The starting design is a 79-residue minibinder that lays its strands against a DUF3168 domain-containing protein from Pseudomonadota, pairing one of them with a target strand.

Target sequence: MATLQDSGRIALAKAIAAQPLYMAYGRGLPAWDATPEPEPTTATTLVDEIGRRLVTAVQYVVPHAGGEIELPDGSRYTASAQPSKWLHARWTFDYADAAGETVREIGVFIGGAMQAGLPAGQRYFDAAQVAQPGDFYTMERVVAFVRSASTRQVQEFVLPF

Starting design: SDDEDDKFLEIKKVKVDEDKIRIFFTFKGRNYIAVYYKKSKLLKVYRSSGFLYFSYAEGTELYKKLDKLLRRRIRELFQ

The predicted pose of the binder on its target:
Amino acid sequence: MATLQDSGRIALAKAIAAQPLYMAYGRGLPAWDATPEPEPTTATTLVDEIGRRLVTAVQYVVPHAGGEIELPDGSRYTASAQPSKWLHARWTFDYADAAGETVREIGVFIGGAMQAGLPAGQRYFDAAQVAQPGDFYTMERVVAFVRSASTRQVQEFVLPF
Amino acid sequence: SDDEDDKFLEIKKVKVDEDKIRIFFTFKGRNYIAVYYKKSKLLKVYRSSGFLYFSYAEGTELYKKLDKLLRRRIRELFQ
């Protein structure tokens, strides 16, 4: 029986780290406010994407009891200068990003590409500005919230490989 | 009413550290983690799906509701 080695897991993490990572917000369906639906396992898109935000920061990390990165469950990590089998990713949605929209779905896309001719340095893209959607990695359906134009919103993950 | 949703909040585990309290709970069929910082009295709420966590912005309706319910539960557990 074949056994995935640590060097293979590191190669996977490197392959993902070499691609743009987008976090997408979606409107979902208003009916979910009364009748929630569970997350699918076979979807390739959000139901009604508002837009997506290019990852703000990505770094390799390793588990470390005294590490500077603490996840909500209390597990701790420290930054690694060398590739590892864990990626720490952060997305910062700025004041204008999805402002005023009602969000019911959150997803992460690996790769993809935006339409040509967009302003240099643009980091948040309306759904219509997405040329190639990339690969739908993970998603979550959430109780509806309205994106406030007066706050920034930070999302963080440690992706294990 | 404000108390109707309390019945949907089920605490699964509580971890108490020197500087914070972590509450693992379900609410309406979904897993969450709340982190209460003892000094600042700041509360943060995260949706949990194993290694991936989605944080909710303060001021959202979900956050406001969970903040109210969780602070009540913290008072009951530690007073």

All structures are computed, and each effect on binding is a prediction model's judgment of the interface, not a measurement.

Below, target residues are labelled as such, and all others are the binder's. Ser55 hydrogen-bonds with target Val154 and Gln155, while Phe54 rests on target Met23, Ile106, Glu140 and Phe157. Ile33, Tyr46 and Tyr53 gather around target Pro72. Lys20 and Arg22 form salt bridges with target Glu70, as Arg47 does with target Glu39 and Glu140. Each trial edits the best design so far, called the template.

Trial 1 changes leucine 52 to glutamate, at a strand position touching target Thr138 and Phe157. One would expect the variant to bind about as tightly as the template, which is retained. Glu52 hydrogen-bonds to target Thr138 but lies near target Glu140, so repulsion may cancel the gain.

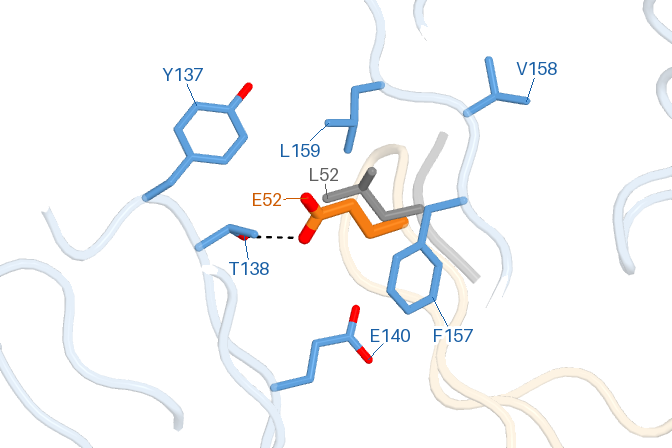
Leucine 52 to glutamate near target Thr138, Glu140 and Phe157, with the old side chain gray, the new one orange and target residues blue. These views use one predicted model apiece and draw its polar contacts as dashes; a bond that most other predictions lack is treated as absent in the text.

Trial 2 changes arginine 47 to glutamate, serine 55 to aspartate and threonine 60 to tyrosine. The old residues engage, respectively, target Glu39 and Glu140, target Val154 and Gln155, and target Phe145. The edits push predicted binding sharply downward and are dropped. No reliable pose emerges. Added negative charge near an acidic surface is a plausible cause, though no edit is isolated.

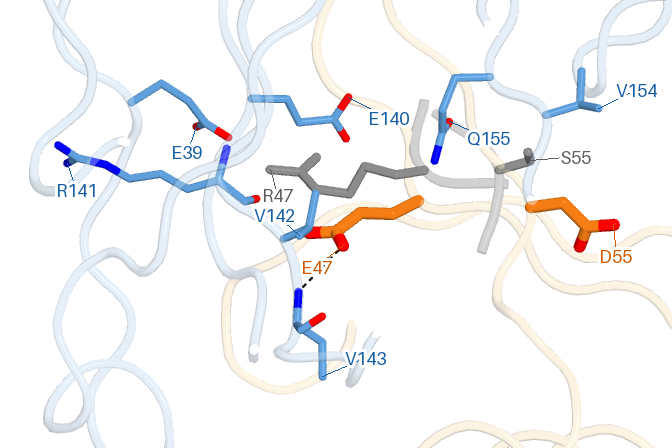
Arginine 47 to glutamate and serine 55 to aspartate, with target Glu39, Glu140, Val154 and Gln155.

Trial 3 changes alanine 57 to asparagine, in a loop grazing target Gln153. According to the prediction, the variant binds much like the template, which stays. Asn57 only brushes target Thr151 and Gln153, probably too lightly to matter.

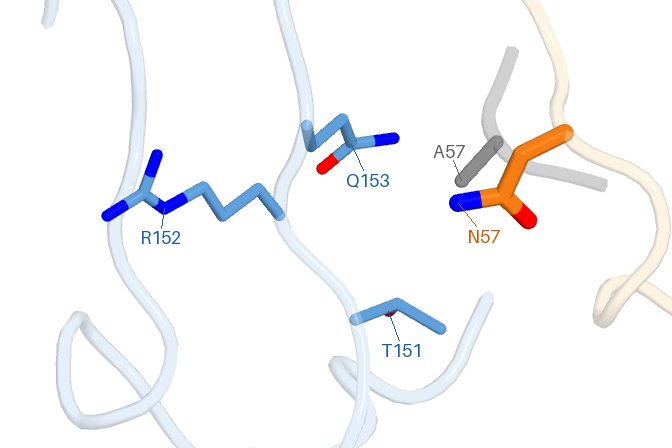
Alanine 57 to asparagine, with target Thr151 and Gln153.

Trial 4 makes three strand edits: phenylalanine 24 to arginine, phenylalanine 54 to serine and serine 55 to tyrosine. Phe24 touches target Asp73, Phe54 covers the patch around target Ile106, and Ser55 bonds to the neighboring target strand. Carrying these edits, the binder is predicted to bind better and becomes the template. All three new residues make only glancing contact. Elsewhere, Phe27 and Lys28 reach target Val143, and Arg30 gains target Val142 while losing its salt bridge to target Glu39. The contacts do not clearly explain the improvement.

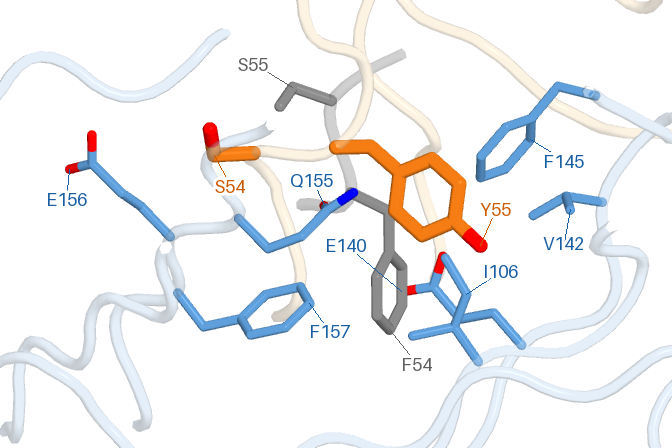
Phenylalanine 54 to serine and serine 55 to tyrosine, with target Ile106, Gln155 and Phe157.

Trial 5 changes serine 54 to lysine, where the serine skims target Gln155, Glu156 and Phe157. Against the template, computed binding is judged far worse, and the edit is discarded. The binder cannot be placed with confidence. A long, charged side chain may suit the nearby hydrophobic patch poorly.

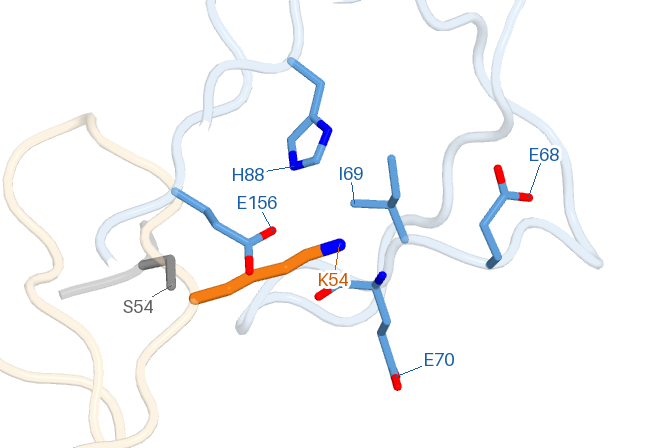
Serine 54 to lysine, laid onto the template's pose, with target Glu68, Glu70 and Glu156.

Trial 6 changes leucine 52 to methionine and, in a helix, leucine 62 to phenylalanine. Leu52 contacts target Thr138, Glu140 and Phe157, and Leu62 contacts target Val143 and Phe145. One would expect this variant to bind more tightly, and both edits are carried forward. Met52 adds target Met139, whereas Phe62 keeps only target Val143. Phe51 gains target Tyr137, while Phe27 and Lys28 leave target Val143. Flexible methionine may fit the target strand better, but either edit could be responsible.

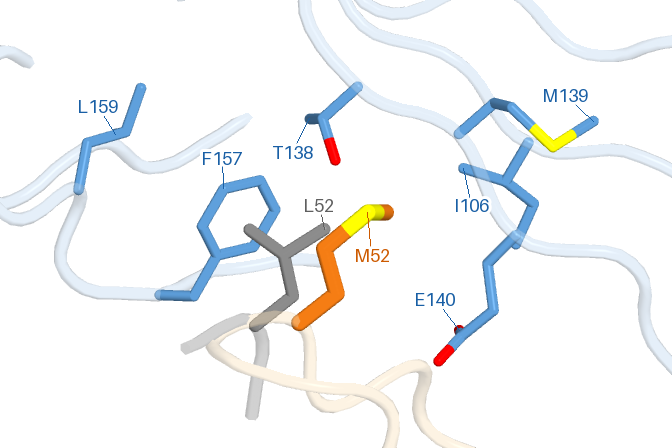
Leucine 52 to methionine, with target Thr138, Met139, Glu140 and Phe157.

Trial 7 changes phenylalanine 51 to proline, in a loop lying against target Tyr137, Thr138 and Pro160. The prediction has the variant binding far worse than the template, so it is dropped. No dependable pose is found. Proline removes the aromatic ring and constrains the backbone, and either could be costly.

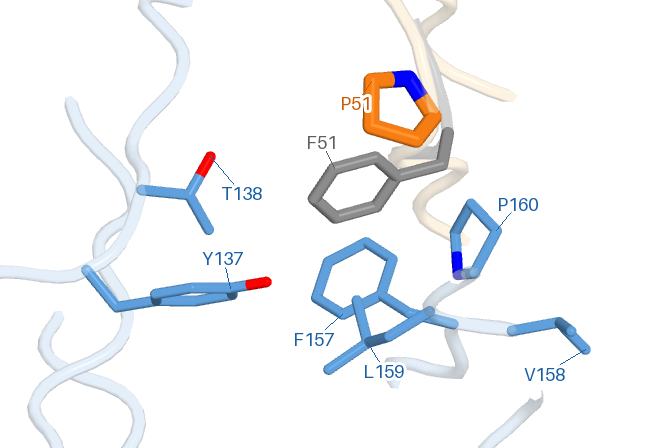
Phenylalanine 51 to proline, with target Tyr137, Thr138 and Pro160.

Trial 8 changes tyrosine 53 to asparagine and serine 54 to isoleucine. Tyr53 covers target Leu71, Pro72 and Asp73, hydrogen-bonding to the last, and Ser54 hydrogen-bonds to target Glu140. With these edits, the binder is predicted to bind worse, and neither is kept. Asn53 retains only target Pro72, while Ile54 reaches target Ile106. Losing the ring probably outweighs the new hydrophobic contact.

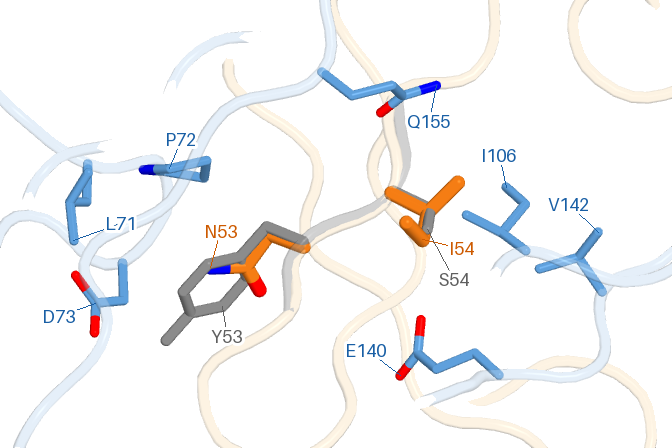
Tyrosine 53 to asparagine and serine 54 to isoleucine, with target Pro72, Asp73, Ile106 and Glu140.

Trial 9 pairs tyrosine 53 to asparagine with lysine 20 to threonine, replacing the ring on target Pro72 and a salt-bridge partner of target Glu70. Modelled binding is judged far worse than the template's, and the pair is rejected. The pose shifts, leaving Thr20 without a stable contact and Asn53 grazing target Val154 to Glu156. Removing two holds on one target segment may let the binder slide.

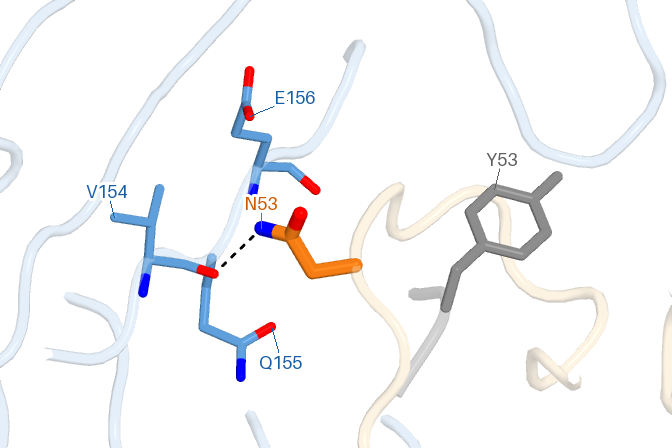
Tyrosine 53 to asparagine, with the old binder laid onto the new pose beside target Val154, Gln155 and Glu156.

Trial 10 changes tyrosine 56 to phenylalanine. This loop tyrosine leans on target Val143 and hydrogen-bonds to its backbone. One would expect the variant to bind much more weakly, so the template stands. Phe56 merely brushes target Val143 and Phe145, and Phe51 and Met52 lose target Tyr137 and Thr138, respectively. Since only a hydroxyl is removed, its hydrogen bond probably helps seat the wider interface.

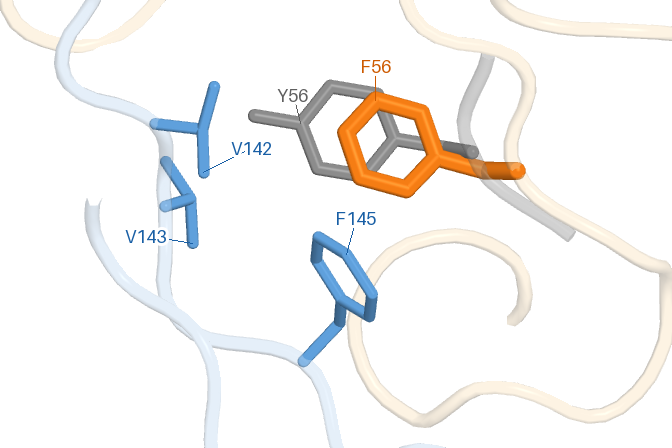
Tyrosine 56 to phenylalanine, with target Val142, Val143 and Phe145.

Trial 11 changes arginine 47 to alanine, tyrosine 53 to leucine and phenylalanine 62 to tyrosine. Arg47 engages target Glu39, Glu140 and the backbone of target Arg141, Tyr53 covers target Leu71 to Asp73, and Phe62 meets target Val143. Together the edits push predicted binding downward and are dropped. In a shifted pose, Ala47 touches target Glu140, Leu53 moves to target Val142, Phe145 and Gln153, and Tyr62 stays on target Val143. The lost salt bridge and ring may both contribute.

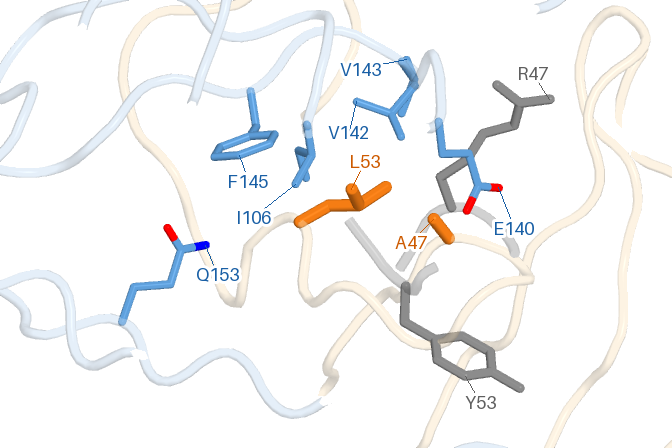
Tyrosine 53 to leucine and arginine 47 to alanine, with the old binder laid onto the new pose beside target Glu140, Val142 and Phe145.

Trial 12 changes tyrosine 46 to isoleucine, at a strand position against target Pro72. According to the prediction, the variant binds far worse, and it is set aside. Its placement is uncertain. Aromatic faces stack well on proline, which branched isoleucine probably cannot imitate.

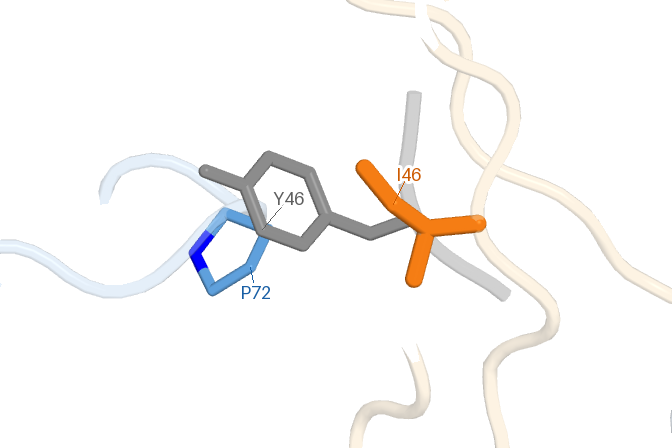
Tyrosine 46 to isoleucine, with target Pro72.

Trial 13 changes tyrosine 46 to tryptophan and serine 54 to tyrosine, where the old residues meet target Pro72 and Glu140, respectively. Carrying both, the binder is predicted to bind like the template, which is retained. Trp46 keeps target Pro72, consistent with an aromatic preference, and Tyr54 contacts target Ile106, Glu140 and Phe157. Arg30 and Arg47 gain salt bridges, but Phe51 loses target Tyr137 and Thr138, so the effects may cancel.

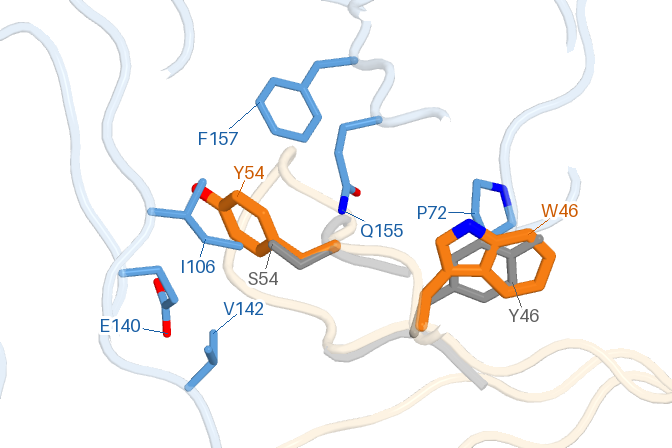
Serine 54 to tyrosine and tyrosine 46 to tryptophan, with target Pro72, Ile106, Glu140 and Phe157.

Trial 14 changes arginine 24 to phenylalanine, methionine 52 to leucine and tyrosine 55 to lysine. Arg24 grazes target Asp73, Met52 spans target Thr138 to Glu140 and Phe157, and the Tyr55 backbone bonds to target Gln155. Computed binding is judged far worse than the template's, and no edit is kept. Phe24 rests on target Asp73, Lys55 preserves the backbone bond, and Leu52 loses target Thr138 and Met139. Reduced packing or the loss of the Tyr55 ring could be responsible, but the edits are not separated.

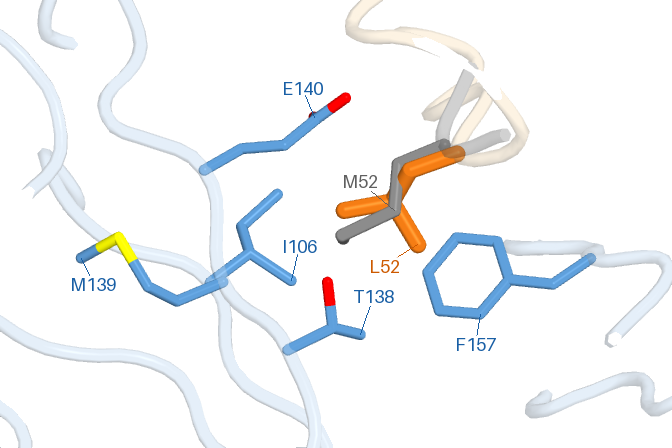
Methionine 52 to leucine, with target Thr138, Met139, Glu140 and Phe157.

Trial 15 changes serine 49 to glycine and phenylalanine 51 to aspartate. Ser49 touches target Glu140 from a strand, and Phe51 lies on target Tyr137, Thr138 and Pro160. One would expect much weaker binding, so the template stays. No trustworthy pose results. As with proline, losing the ring at position 51 is a likely cause, although glycine may also loosen the strand.

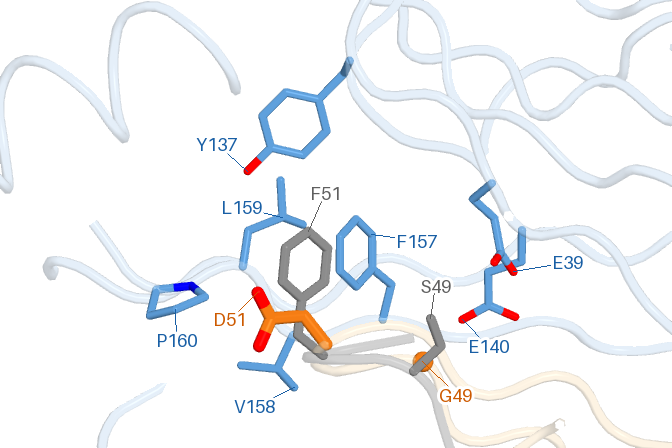
Phenylalanine 51 to aspartate and serine 49 to glycine, with target Tyr137, Glu140 and Pro160.

Trial 16 changes serine 54 to phenylalanine, putting the starting residue in place of one that hydrogen-bonds to target Glu140. The edit pushes predicted binding upward and enters the template. Phe54 nestles among target Ile106, Val142, Phe145 and Gln155, and Arg47 gains a salt bridge to target Glu140, though Met52 loses target Met139 and Glu140. Hydrophobic burial probably explains the gain, suggesting that trial 4 improves despite its serine.

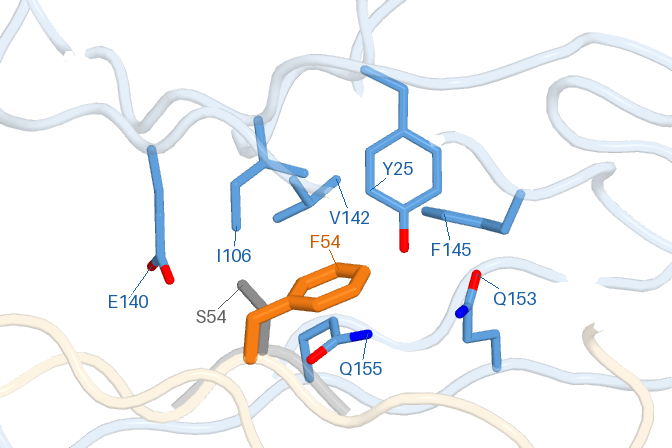
Serine 54 to phenylalanine, with target Ile106, Val142, Phe145 and Gln155.

Trial 17 changes tyrosine 53 to phenylalanine, removing the hydroxyl from a residue that hydrogen-bonds to target Asp73. By the prediction, the variant binds about as well as the template, which is unchanged. Phe53 loses that bond but still covers target Leu71 to Asp73, so the ring appears to be what matters.

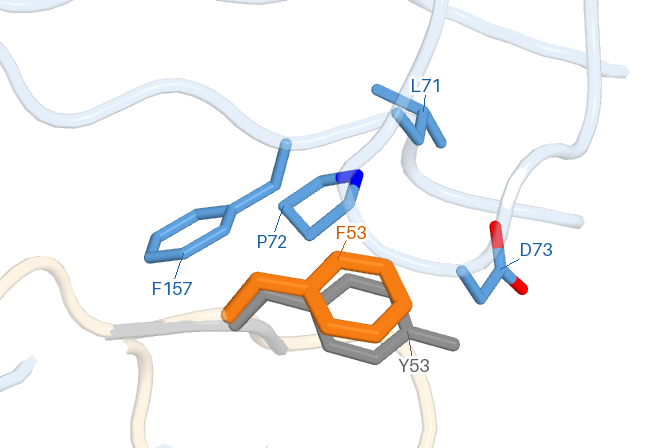
Tyrosine 53 to phenylalanine, with target Leu71, Pro72 and Asp73.

Trial 18 changes arginine 24 to phenylalanine, valine 45 to isoleucine and alanine 57 to asparagine. Arg24 skims target Asp73, and the other two make no consistent contact. With these edits, the binder is expected to bind like the template, and they are not adopted. Phe24 settles on target Asp73, Ile45 remains unengaged on its strand, and Asn57 hydrogen-bonds to target Gln153, while Val35 loses target Pro72. The new contacts seem to add little overall.

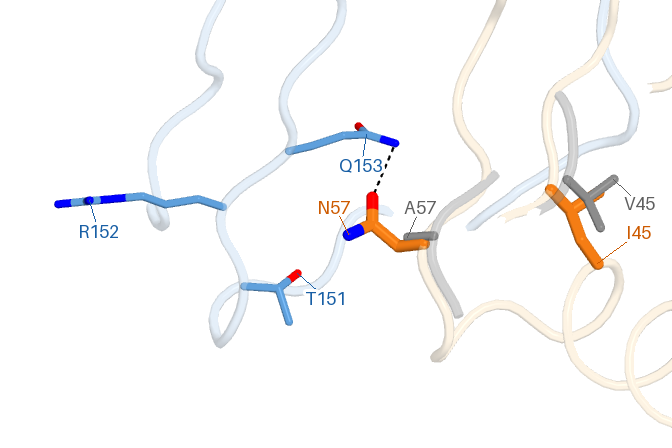
Alanine 57 to asparagine and valine 45 to isoleucine, with target Thr151, Arg152 and Gln153.

Trial 19 changes arginine 22 to aspartate. This strand arginine forms a salt bridge with target Glu70, bonds to the backbone of target Pro72 and touches target Gly74. Predicted binding is judged far worse than the template's, and the edit is rejected. Asp22 makes no lasting contact, and Val35 loses target Pro72. Charge reversal probably turns attraction to this acidic segment into repulsion.

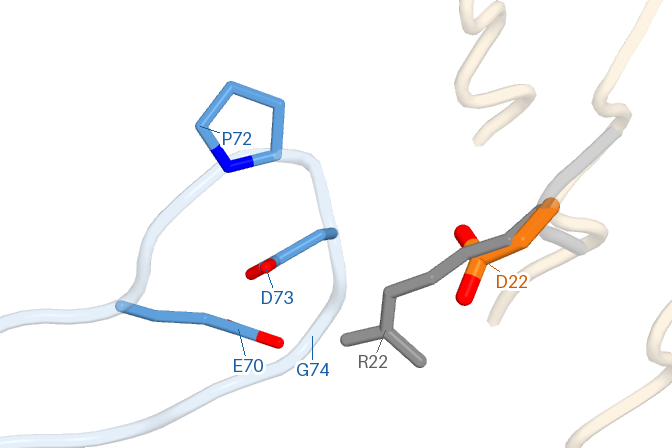
Arginine 22 to aspartate, with target Glu70, Pro72, Asp73 and Gly74.

The best design overall comes from trial 16. It differs from the start by phenylalanine 24 to arginine, leucine 52 to methionine, serine 55 to tyrosine and leucine 62 to phenylalanine. Its interface is confidently modelled, and its predicted binding is far better than the starting design's.

Final design: SDDEDDKFLEIKKVKVDEDKIRIRFTFKGRNYIAVYYKKSKLLKVYRSSGFMYFYYAEGTEFYKKLDKLLRRRIRELFQ

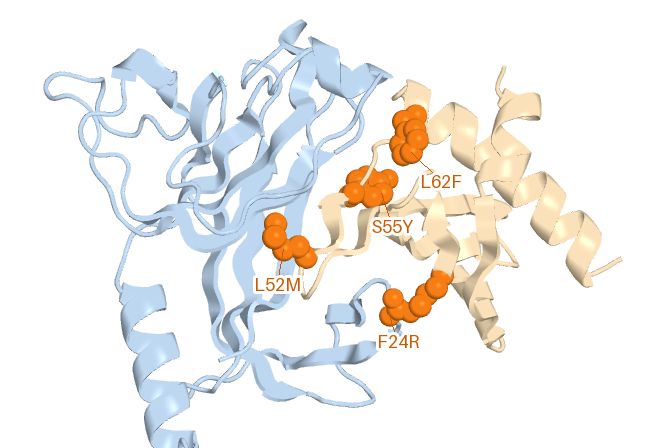
The final complex, with the target pale blue, the binder pale orange and side chains that differ from the start as orange spheres.

Against this target, the predictions favor an aromatic interface flanked by positive charge. The preferred binder has Phe51 against target Tyr137 and Pro160, Phe54 in the patch formed by target Ile106, Val142 and Phe145, and rings at positions 46 and 53 around target Pro72. Position 53 accepts tyrosine or phenylalanine, whereas position 56 appears to need the tyrosine hydroxyl for the backbone of target Val143. Arg22 is favored opposite target Glu70. Lys20 and Arg47 probably help through their own salt bridges, although they are edited only in combination. Met52, Tyr55 and Phe62 likewise arrive in groups, so their individual worth is uncertain, and Tyr55 bonds to target Gln155 through its backbone.

The predictions disfavor acidic residues at binder position 22 and probably 47, lysine at 54, loss of the hydroxyl at 56, and the nonaromatic replacements tried at 46, 51 and 53.